# Design review: an antibody Fv against a pentatricopeptide repeat protein

The target is a pentatricopeptide repeat-containing protein from Mesangiospermae.

Target sequence: MELQGFKPDRVAFIAVLTACRHGGLVREGMELFGQMKKSYGVDPEIDHYHCMVDLLARCGHHKEAEKMIAIMPFPPNALIWRSFLEGCRRHKTTEYQALGLTQLTNN

Starting Fv, numbered sequentially along each chain: VH: QVQLVQSGGGVVQPGRSLKLSCLASGYTVTVYYMNWVKQRPGRGLEWIGRIDMDDGDTHYNQDFKDRFTISRDKSKNTLYLQMNSLRPEDTAVYYCARMLNAALIDWGQGTLVTVSS VL: DIQMTQSPSTLSASVGDRVTITCKASENINYRLSWYQQKPGKAPKLLIYGISTLQTGVPSRFSGSGSGTDFTLTISSLQPDDFATYYCGQMSSDSGTFGQGTKVEVK

Modelled complex:
Amino acid sequence: MELQGFKPDRVAFIAVLTACRHGGLVREGMELFGQMKKSYGVDPEIDHYHCMVDLLARCGHHKEAEKMIAIMPFPPNALIWRSFLEGCRRHKTTEYQALGLTQLTNN
Amino acid sequence: QVQLVQSGGGVVQPGRSLKLSCLASGYTVTVYYMNWVKQRPGRGLEWIGRIDMDDGDTHYNQDFKDRFTISRDKSKNTLYLQMNSLRPEDTAVYYCARMLNAALIDWGQGTLVTVSS
Amino acid sequence: DIQMTQSPSTLSASVGDRVTITCKASENINYRLSWYQQKPGKAPKLLIYGISTLQTGVPSRFSGSGSGTDFTLTISSLQPDDFATYYCGQMSSDSGTFGQGTKVEVK
């Protein structure tokens, strides 16, 4: 991905961010996500944002997950809100559970 | 309920400075970018810049970068616009606004600044 | 530096008319296109974000369409409350630009 002479595309970034999600690698995931646009000219898409929200929420970084949802340049979908809510249940963060439930019921 | 309450406007002489305030409530302020927008009388909207309310990181429209500074007080949930070396063309209504999903979803009521000799 | 060009600058219309306002970006802005309504002496109000998503509380007679660089706001049947100035805008963490506005006034 960061190998000299290679230019990662959006699919490569999905694979790397998915690996970060499986490993709980919050810092590494945030750094790689930030590099997508800035370093490689790859605009993050809804799947990249979903992977980051899932990673952050699962690891208890609910403020950062909410920020990720807020900064995406398109409407969040139900899958993103479900990942956020699941993270809230897992860490019993009641302040964010109401936010997630409200968004899911506003289909 | 989201509220953005602005203050600090008025009439000032050219060359002087003025600091505008925007008090935010009803949401987690540190999660969002906050913005300043200028509107001259009878004219359109001009984006001045934004600030990350959490870490204070800023980005400006180049037209305003030299004389305008955006800051915040995280403990007071307050956004500021410092305007220096004011000119007659700075006469405008100034809005603060909250950014969500690449849109300015919530706006303050606006603060009139008049620069006249 | 992204330029946003609206057309027309002024539009005279009657209640019941279909109103169409166009906005052209100087480069591809992806989904970062929003529409705002402003009445005299009032702050702008968000109508549409992400090209076509209606903000909560906005009547269904408003719709947005387009892609890439060319965007349209449509009012299917103009109501008395819709006489106002309309702005398109593109926003991100490091950029913000508005069109010059379109005043919709009574014919």
């Amino acid at each position: 991905m960061e190998l000299q002479g290679f230019k990662p595309d959006r699919v490569a970034f999905i694979a790397v961010l998915t690996a970060c999600r499986h490993g709980g690698l919050v810092r590494e995931g945030m750094e790689l996500f930030g590099q997508m646009k800035k370093s490689y000219g790859v605009d993050p898409e809804i799947d990249h944002y979903h992977c980051m929200v899932d990673l952050l929420a699962r690891c208890g970084h609910h403020k950062e997950a909410e920020k990720m949802i807020a900064i995406m340049p398109f409407p969040p979908n139900a899958l993103i809100w479900r990942s956020f809510l699941e993270g809230c249940r897992r860490h019993k963060t009641t302040e964010y559970q109401a936010l997630g439930l409200t968004q899911l019921t506003n289909n | 309920q989201v509220q953005l309450v602005q203050s600090g406007g008025g009439v000032v002489q050219p060359g002087r400075s003025l600091k505008l305030s925007c008090l935010a409530s009803g949401y987690t302020v540190t999660v969002y970018y906050m913005n300043w927008v200028k509107q001259r009388p009878g004219r359109g909207l001009e984006w001045i810049g934004r600030i990350d309310m959490d870490d204070g990181d800023t980005h400006y429209n180049q037209d305003f970068k030299d004389r305008f500074t955006i800051s915040r007080d995280k403990s007071k949930n307050t956004l500021y616009l410092q305007m220096n070396s004011l000119r007659p063309e700075d006469t405008a209504v100034y809005y603060c606004a909250r950014m969500l999903n690449a849109a300015l979803i919530d706006w303050g009521q606006g603060t009139l600044v008049t620069v006249s000799s | 530096d992204i330029q946003m060009t609206q057309s027309p600058s002024t539009l005279s219309a009657s209640v019941g008319d279909r109103v169409t306002i166009t906005c052209k970006a100087s480069e591809n802005i992806n989904y970062r296109l929003s529409w705002y309504q402003q009445k005299p002496g009032k702050a702008p109000k968000l109508l549409i974000y992400g090209i076509s998503t209606l903000q909560t509380g906005v009547p269904s007679r408003f719709s947005g369409s387009g892609s890439g660089t060319d965007f349209t706001l449509t009012i299917s049947s103009l109501q008395p409350d819709d006489f106002a100035t309309y702005y398109c805008g593109q926003m991100s963490s490091d950029s913000g630009t508005f069109g010059q506005g379109t005043k919709v006034e009574v014919k």

All structures and outcomes here are computed predictions, and none has been measured.

## Heavy CDR3 and CDR1 at the target helix

The first candidate makes the change heavy N101L, and computed binding goes down sharply from the starting design, which remains the reference. Heavy N101 hydrogen-bonds to the backbone of target I69, A70 and M72, where a helix runs into a loop, and rests against target P76. Leucine is similar in size, but its side chain cannot form hydrogen bonds. That probably explains the loss, although the new complex is too uncertain to inspect.

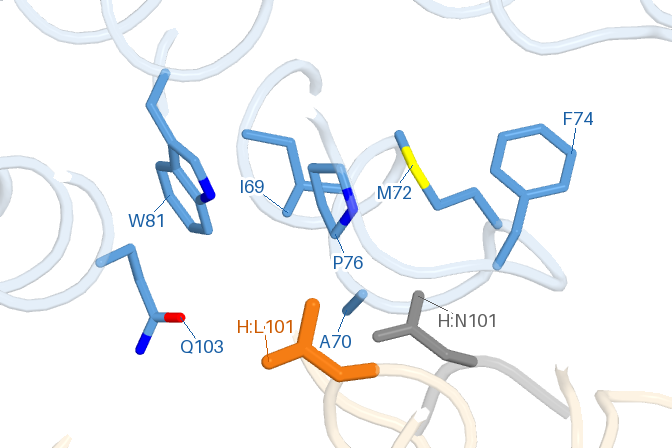
Heavy N101L is shown with the old side chain in gray, the new one in orange and target residues, including I69, A70, M72 and P76, in blue. Throughout, dashed lines are the polar contacts of just the one model drawn; the text follows the consensus of the predictions, so the two can differ.

Heavy Y32F brings a large predicted loss. The tyrosine hydrogen-bonds to target E66 and lies against target A70, whereas the candidate cannot be placed reliably on the target. Only the hydroxyl is removed, which suggests that its bond to the glutamate matters.

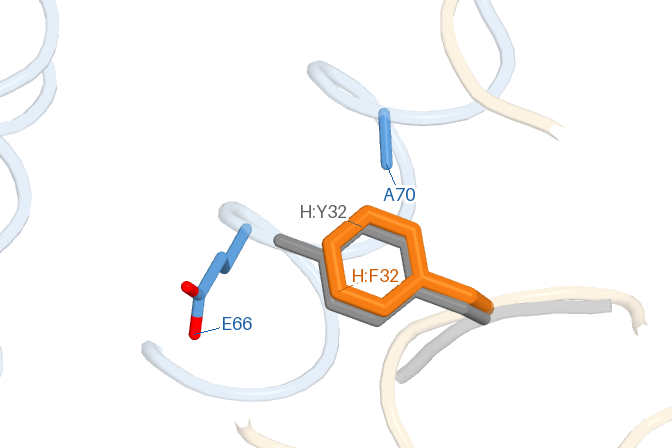
Heavy Y32F is shown beside target E66 and A70.

Heavy T30I is predicted to be tolerated, with no clear gain, so the reference keeps threonine. A hydrogen bond to target K63 gives way to packing against the same residue. Lysine has a long hydrocarbon stem as well as a charged tip, so one kind of contact may compensate for the other.

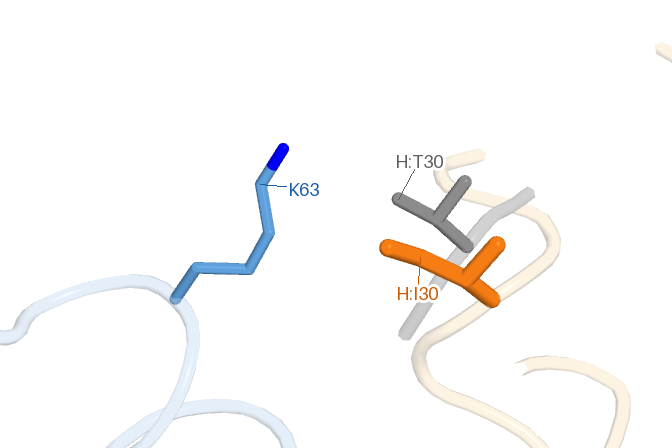
Heavy T30I appears next to target K63.

## Around the target lysines and the light-chain loops

With heavy D54Y, computed binding stays about level, and the change is not kept. The aspartate's salt bridge to target K63 disappears, as does the hydrogen bond from heavy T30 to that lysine, while the tyrosine only grazes target K67. This particular salt bridge appears dispensable.

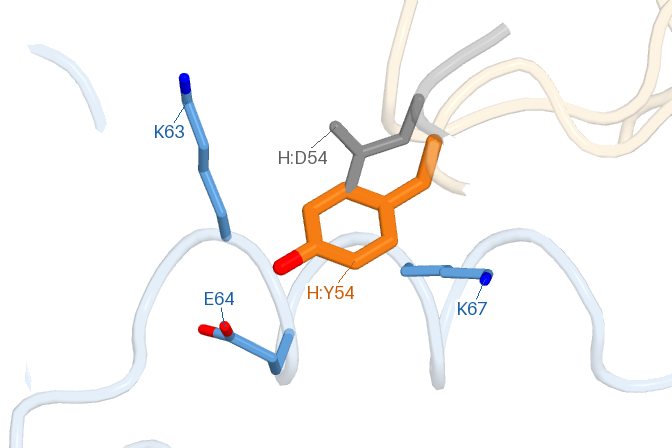
Heavy D54Y is drawn with target K63, E64 and K67.

Light D94S is predicted to be neutral, and the reference stands. Neither residue at this CDR3 position makes lasting contact with the target. A salt bridge appears elsewhere, between heavy D54 and target K67, without evident benefit.

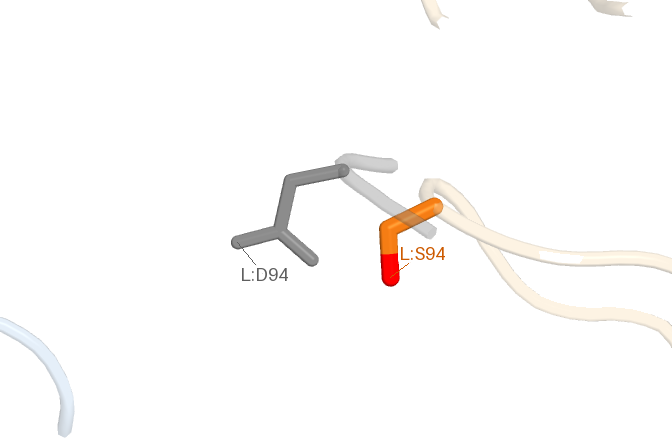
Light D94S is shown with no target residue near enough to draw.

Heavy V31L is predicted to be severely damaging. The valine, in CDR1, sits against target E66 and K67, and with leucine no dependable binding arrangement emerges. The longer side chain may fit poorly this close to the helix.

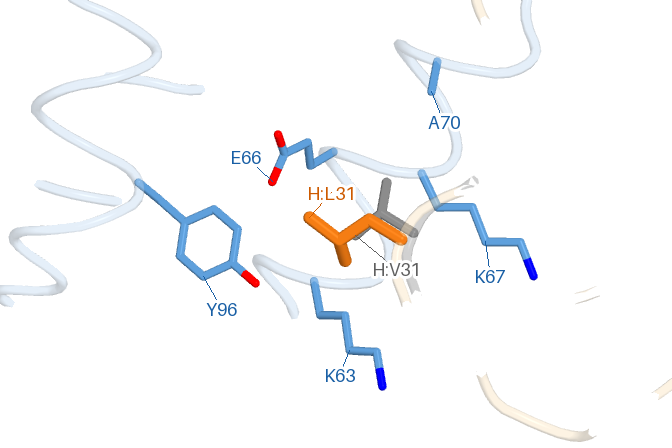
Heavy V31L appears among target K63, E66, K67, A70 and Y96.

Light Y31E gives a predicted gain and becomes the reference. The tyrosine in light CDR1 leans on target F74, while the glutamate meets target P75 as the Fv shifts. Heavy V31 gains packing with target K63, heavy Y32 gains it with target E66, and heavy D54 forms a salt bridge to target K67. In exchange, heavy L100 leaves target A70, and heavy N101 loses its bond to target I69 and its main-chain bond to target A70. The glutamate forms no salt bridge itself, so the benefit may come from resettling the heavy chain.

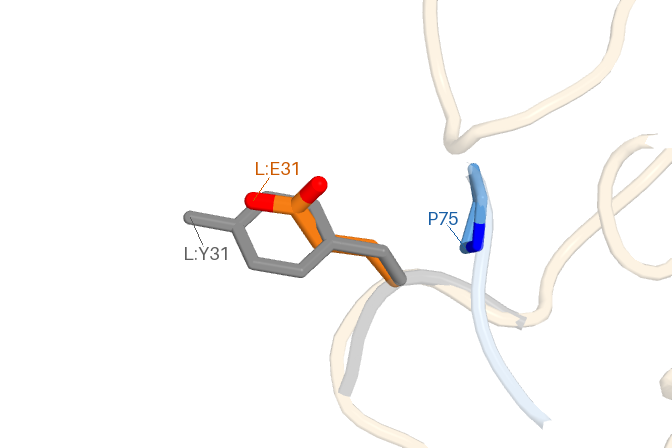
Light Y31E is shown near target P75, with the old binder laid onto the new pose.

Computed binding falls steeply with heavy D52W. The aspartate, in CDR2, forms a salt bridge with target K67, and the tryptophan candidate has no trustworthy modelled placement. Lost charge and added bulk are both plausible causes, and this change cannot separate them.

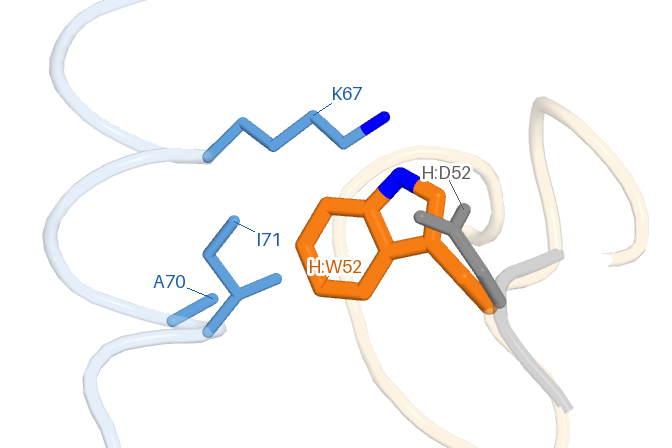
Heavy D52W is laid onto the earlier design's pose, beside target K67, A70 and I71.

Heavy T30E is predicted to be advantageous and joins light Y31E in the reference. Where threonine offers target K63 a hydrogen bond, glutamate both lies along the lysine and forms a salt bridge with it. Packing alone brings no gain with isoleucine in the starting design, so the charge pairing is the likely source of the benefit.

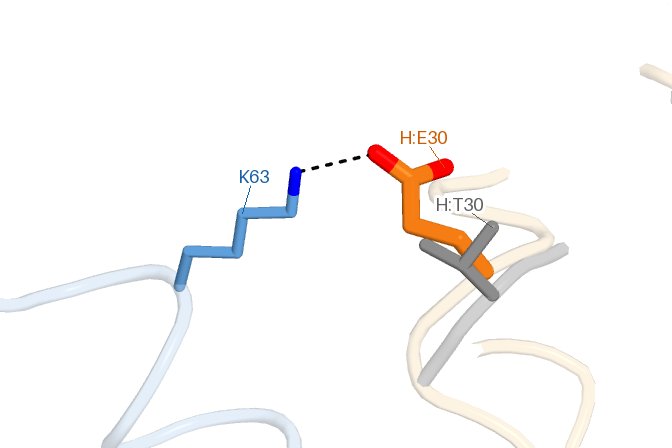
Heavy T30E is drawn with target K63.

## The target's C-terminal region and its neighbours

Light T56L leaves computed binding essentially unchanged and is not carried forward. In the current reference, this CDR2 threonine hydrogen-bonds to target N106. Leucine merely brushes target T102 and N106, and light T53 also loses contact with the latter. These contacts near the target's end seem to contribute little.

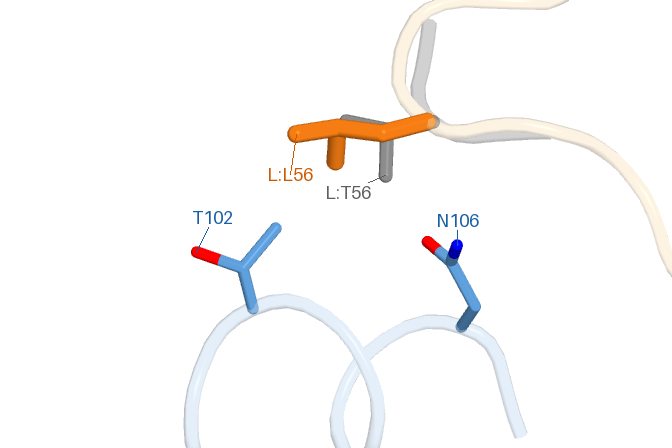
Light T56L appears beside target T102 and N106.

Heavy T28I produces a predicted loss. The threonine, in CDR1, touches target K63 and hydrogen-bonds to target E66, whereas isoleucine lies against target Y96 instead. In this arrangement, the hydrophobic contact seems a poor trade for a polar one on the charged helix.

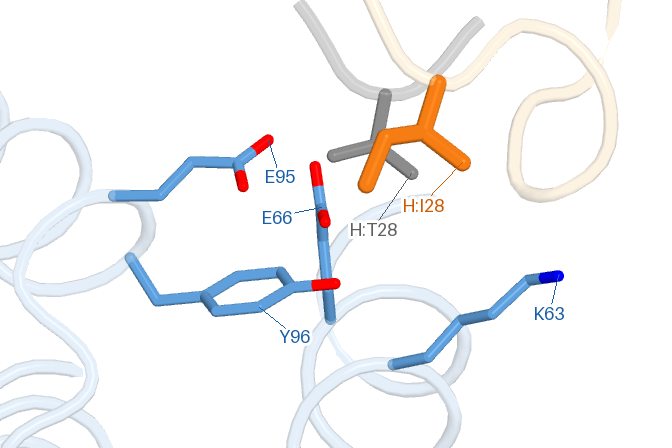
Heavy T28I is shown with target K63, E66, E95 and Y96.

With light Y49D, computed binding goes down. This framework tyrosine lightly contacts target P75, Q103 and N106, but aspartate holds no consistent contact and the Fv moves. Heavy L100 and N101 recover their earlier contacts around target I69 and A70. However, heavy N101 loses a hydrogen bond to target Q103, and heavy A102 leaves target F74 and P75. The ring may help position the Fv more than its light contacts suggest.

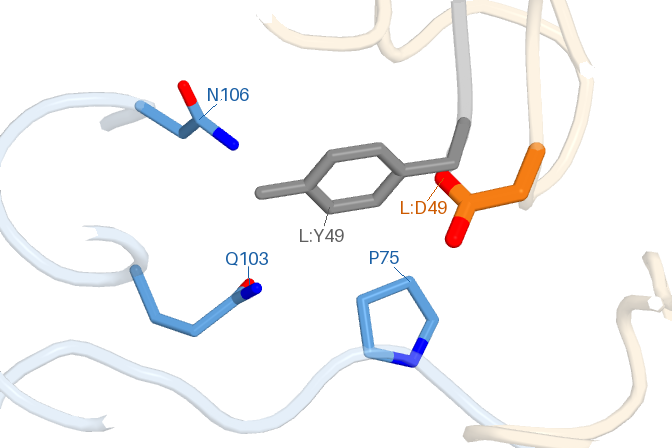
Light Y49D is drawn near target P75, Q103 and N106.

## Heavy CDR1 and the CDR3 loops

Heavy V31L, now made on the reference with both new glutamates, is predicted to be damaging, though less severely than before. Valine contacts target K63, E66 and K67. Leucine gives up the last of these, and heavy T28 loses its hydrogen bond to target E66. Losses in both backgrounds suggest that the compact valine fits this spot better.

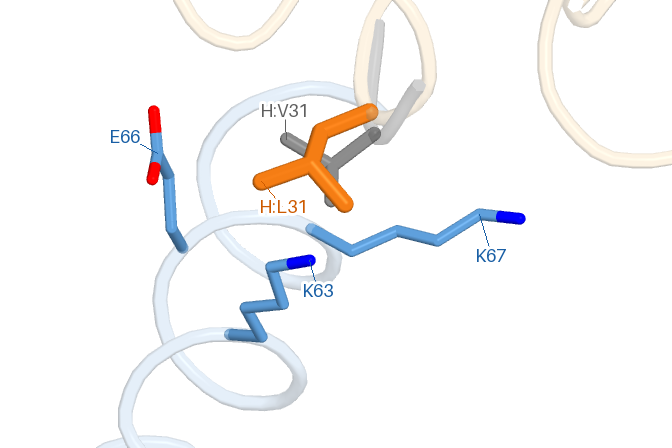
Heavy V31L appears with target K63, E66 and K67.

Heavy Y32F, repeated on this reference, sends computed binding far down. Phenylalanine rests against target K67 and A70 but has no hydrogen bond to target E66. The Fv shifts, separating heavy T28 from target E66 and breaking the heavy E30 salt bridge and heavy V31 contact with target K63. Heavy D54 pairs with that lysine instead, but the like-charged heavy K74 also comes close to it. The hydroxyl therefore appears to help hold CDR1 in register on the helix.

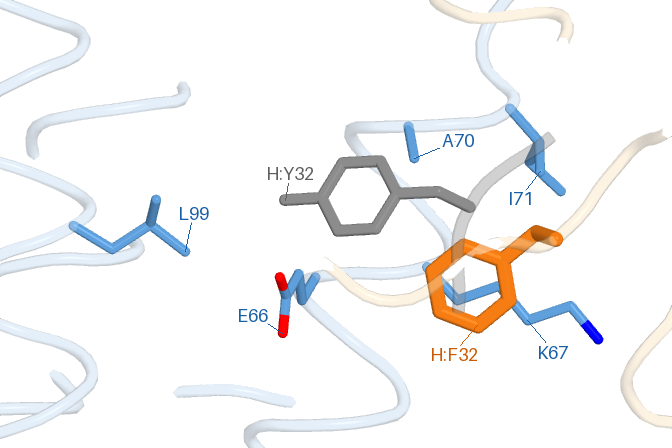
Heavy Y32F is shown among target E66, K67, A70, I71 and L99.

With heavy L100I, computed binding goes up, and this candidate becomes the reference. Leucine contacts target W81, while isoleucine, which branches nearer the backbone, settles against target A70 as the Fv shifts. Heavy N101 regains hydrogen bonds to the backbone of target I69, A70 and M72. The bonds from heavy T28 to target E66 and from heavy N101 to target Q103 are lost, as is the contact of heavy A102 with target F74. Better seating of CDR3 at the helix end may explain the gain, although light Y49D shows that restoring similar contacts is not always enough.

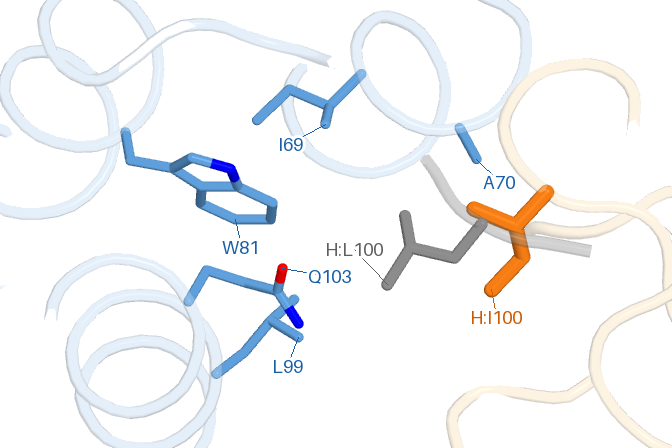
Heavy L100I is drawn with target I69, A70, W81, L99 and Q103.

Light D94N results in a predicted loss. Neither side chain engages the target steadily, so the contacts do not explain it. Serine is tolerated here in the starting design, which argues against a simple need for negative charge.

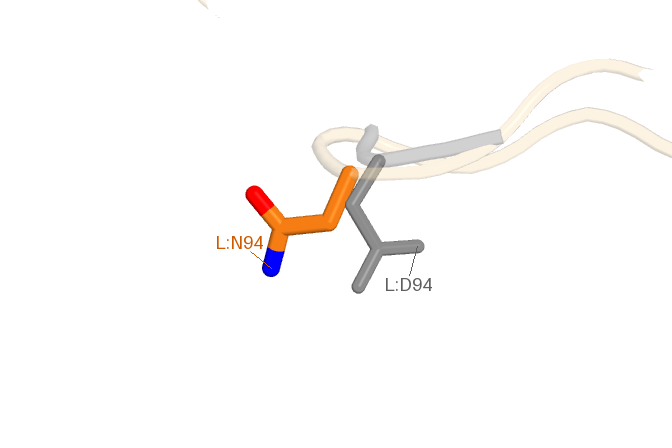
Light D94N appears with no target residue close enough to draw.

Heavy Y33P is predicted to be damaging. The tyrosine covers target I71, while proline makes no lasting contact. Heavy E30 gains packing against target K63, but heavy D52 loses its salt bridge to target K67. The missing ring, the broken bridge and proline's constraint on the backbone could each contribute.

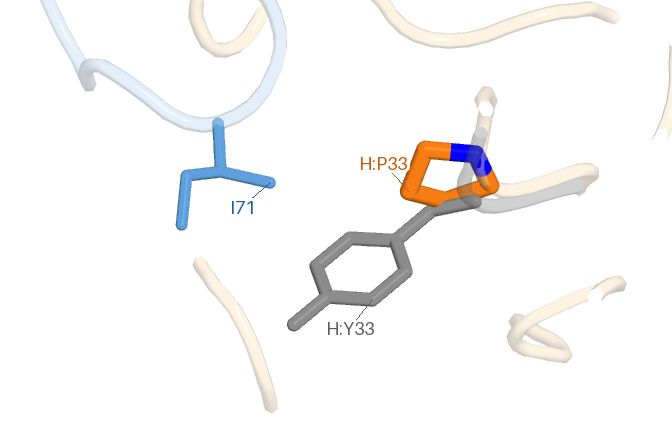
Heavy Y33P is shown beside target I71.

## The interface as a whole

The best design carries light Y31E, heavy T30E and heavy L100I. Together they give a large predicted gain over the start, with moderate confidence in the modelled interface.

Final Fv: VH: QVQLVQSGGGVVQPGRSLKLSCLASGYTVEVYYMNWVKQRPGRGLEWIGRIDMDDGDTHYNQDFKDRFTISRDKSKNTLYLQMNSLRPEDTAVYYCARMINAALIDWGQGTLVTVSS VL: DIQMTQSPSTLSASVGDRVTITCKASENINERLSWYQQKPGKAPKLLIYGISTLQTGVPSRFSGSGSGTDFTLTISSLQPDDFATYYCGQMSSDSGTFGQGTKVEVK

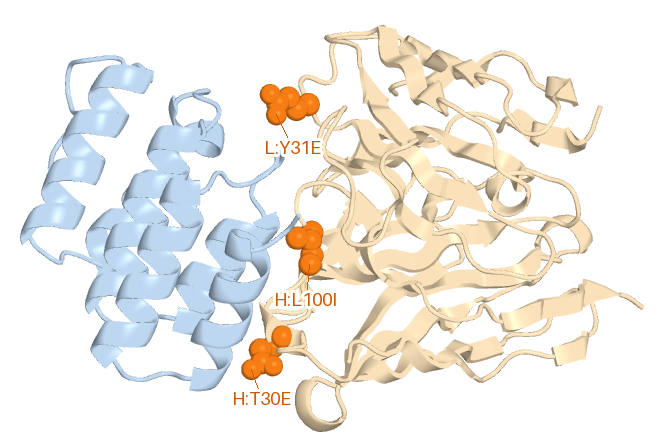
The whole final complex is shown with the target in pale blue, the binder in pale orange and the side chains that differ from the start as orange spheres.

The predictions favor a heavy chain that matches the charged face of the target helix: acidic heavy E30 and D52 for target K63 and K67 respectively, the heavy Y32 hydroxyl for target E66, and a compact valine at heavy 31. At the helix end, they favor heavy Y33 against target I71, heavy I100 against target A70, and the amide of heavy N101 at the target backbone.

Along the following loop, heavy A102 and light R32 meet target P73, and light Y49 meets target P75. Glutamate is preferred to tyrosine at light 31, which contacts target F74 in the final model. Heavy 54 and light 56 appear more permissive, each on the evidence of a single change.

The predictions argue most strongly against leucine at heavy 101 or 31, phenylalanine at heavy 32 and tryptophan at heavy 52. They also disfavor heavy T28I, heavy Y33P, light Y49D and light D94N. On this surface, they reward matched charges and well-placed hydrogen bonds more than added hydrophobic bulk.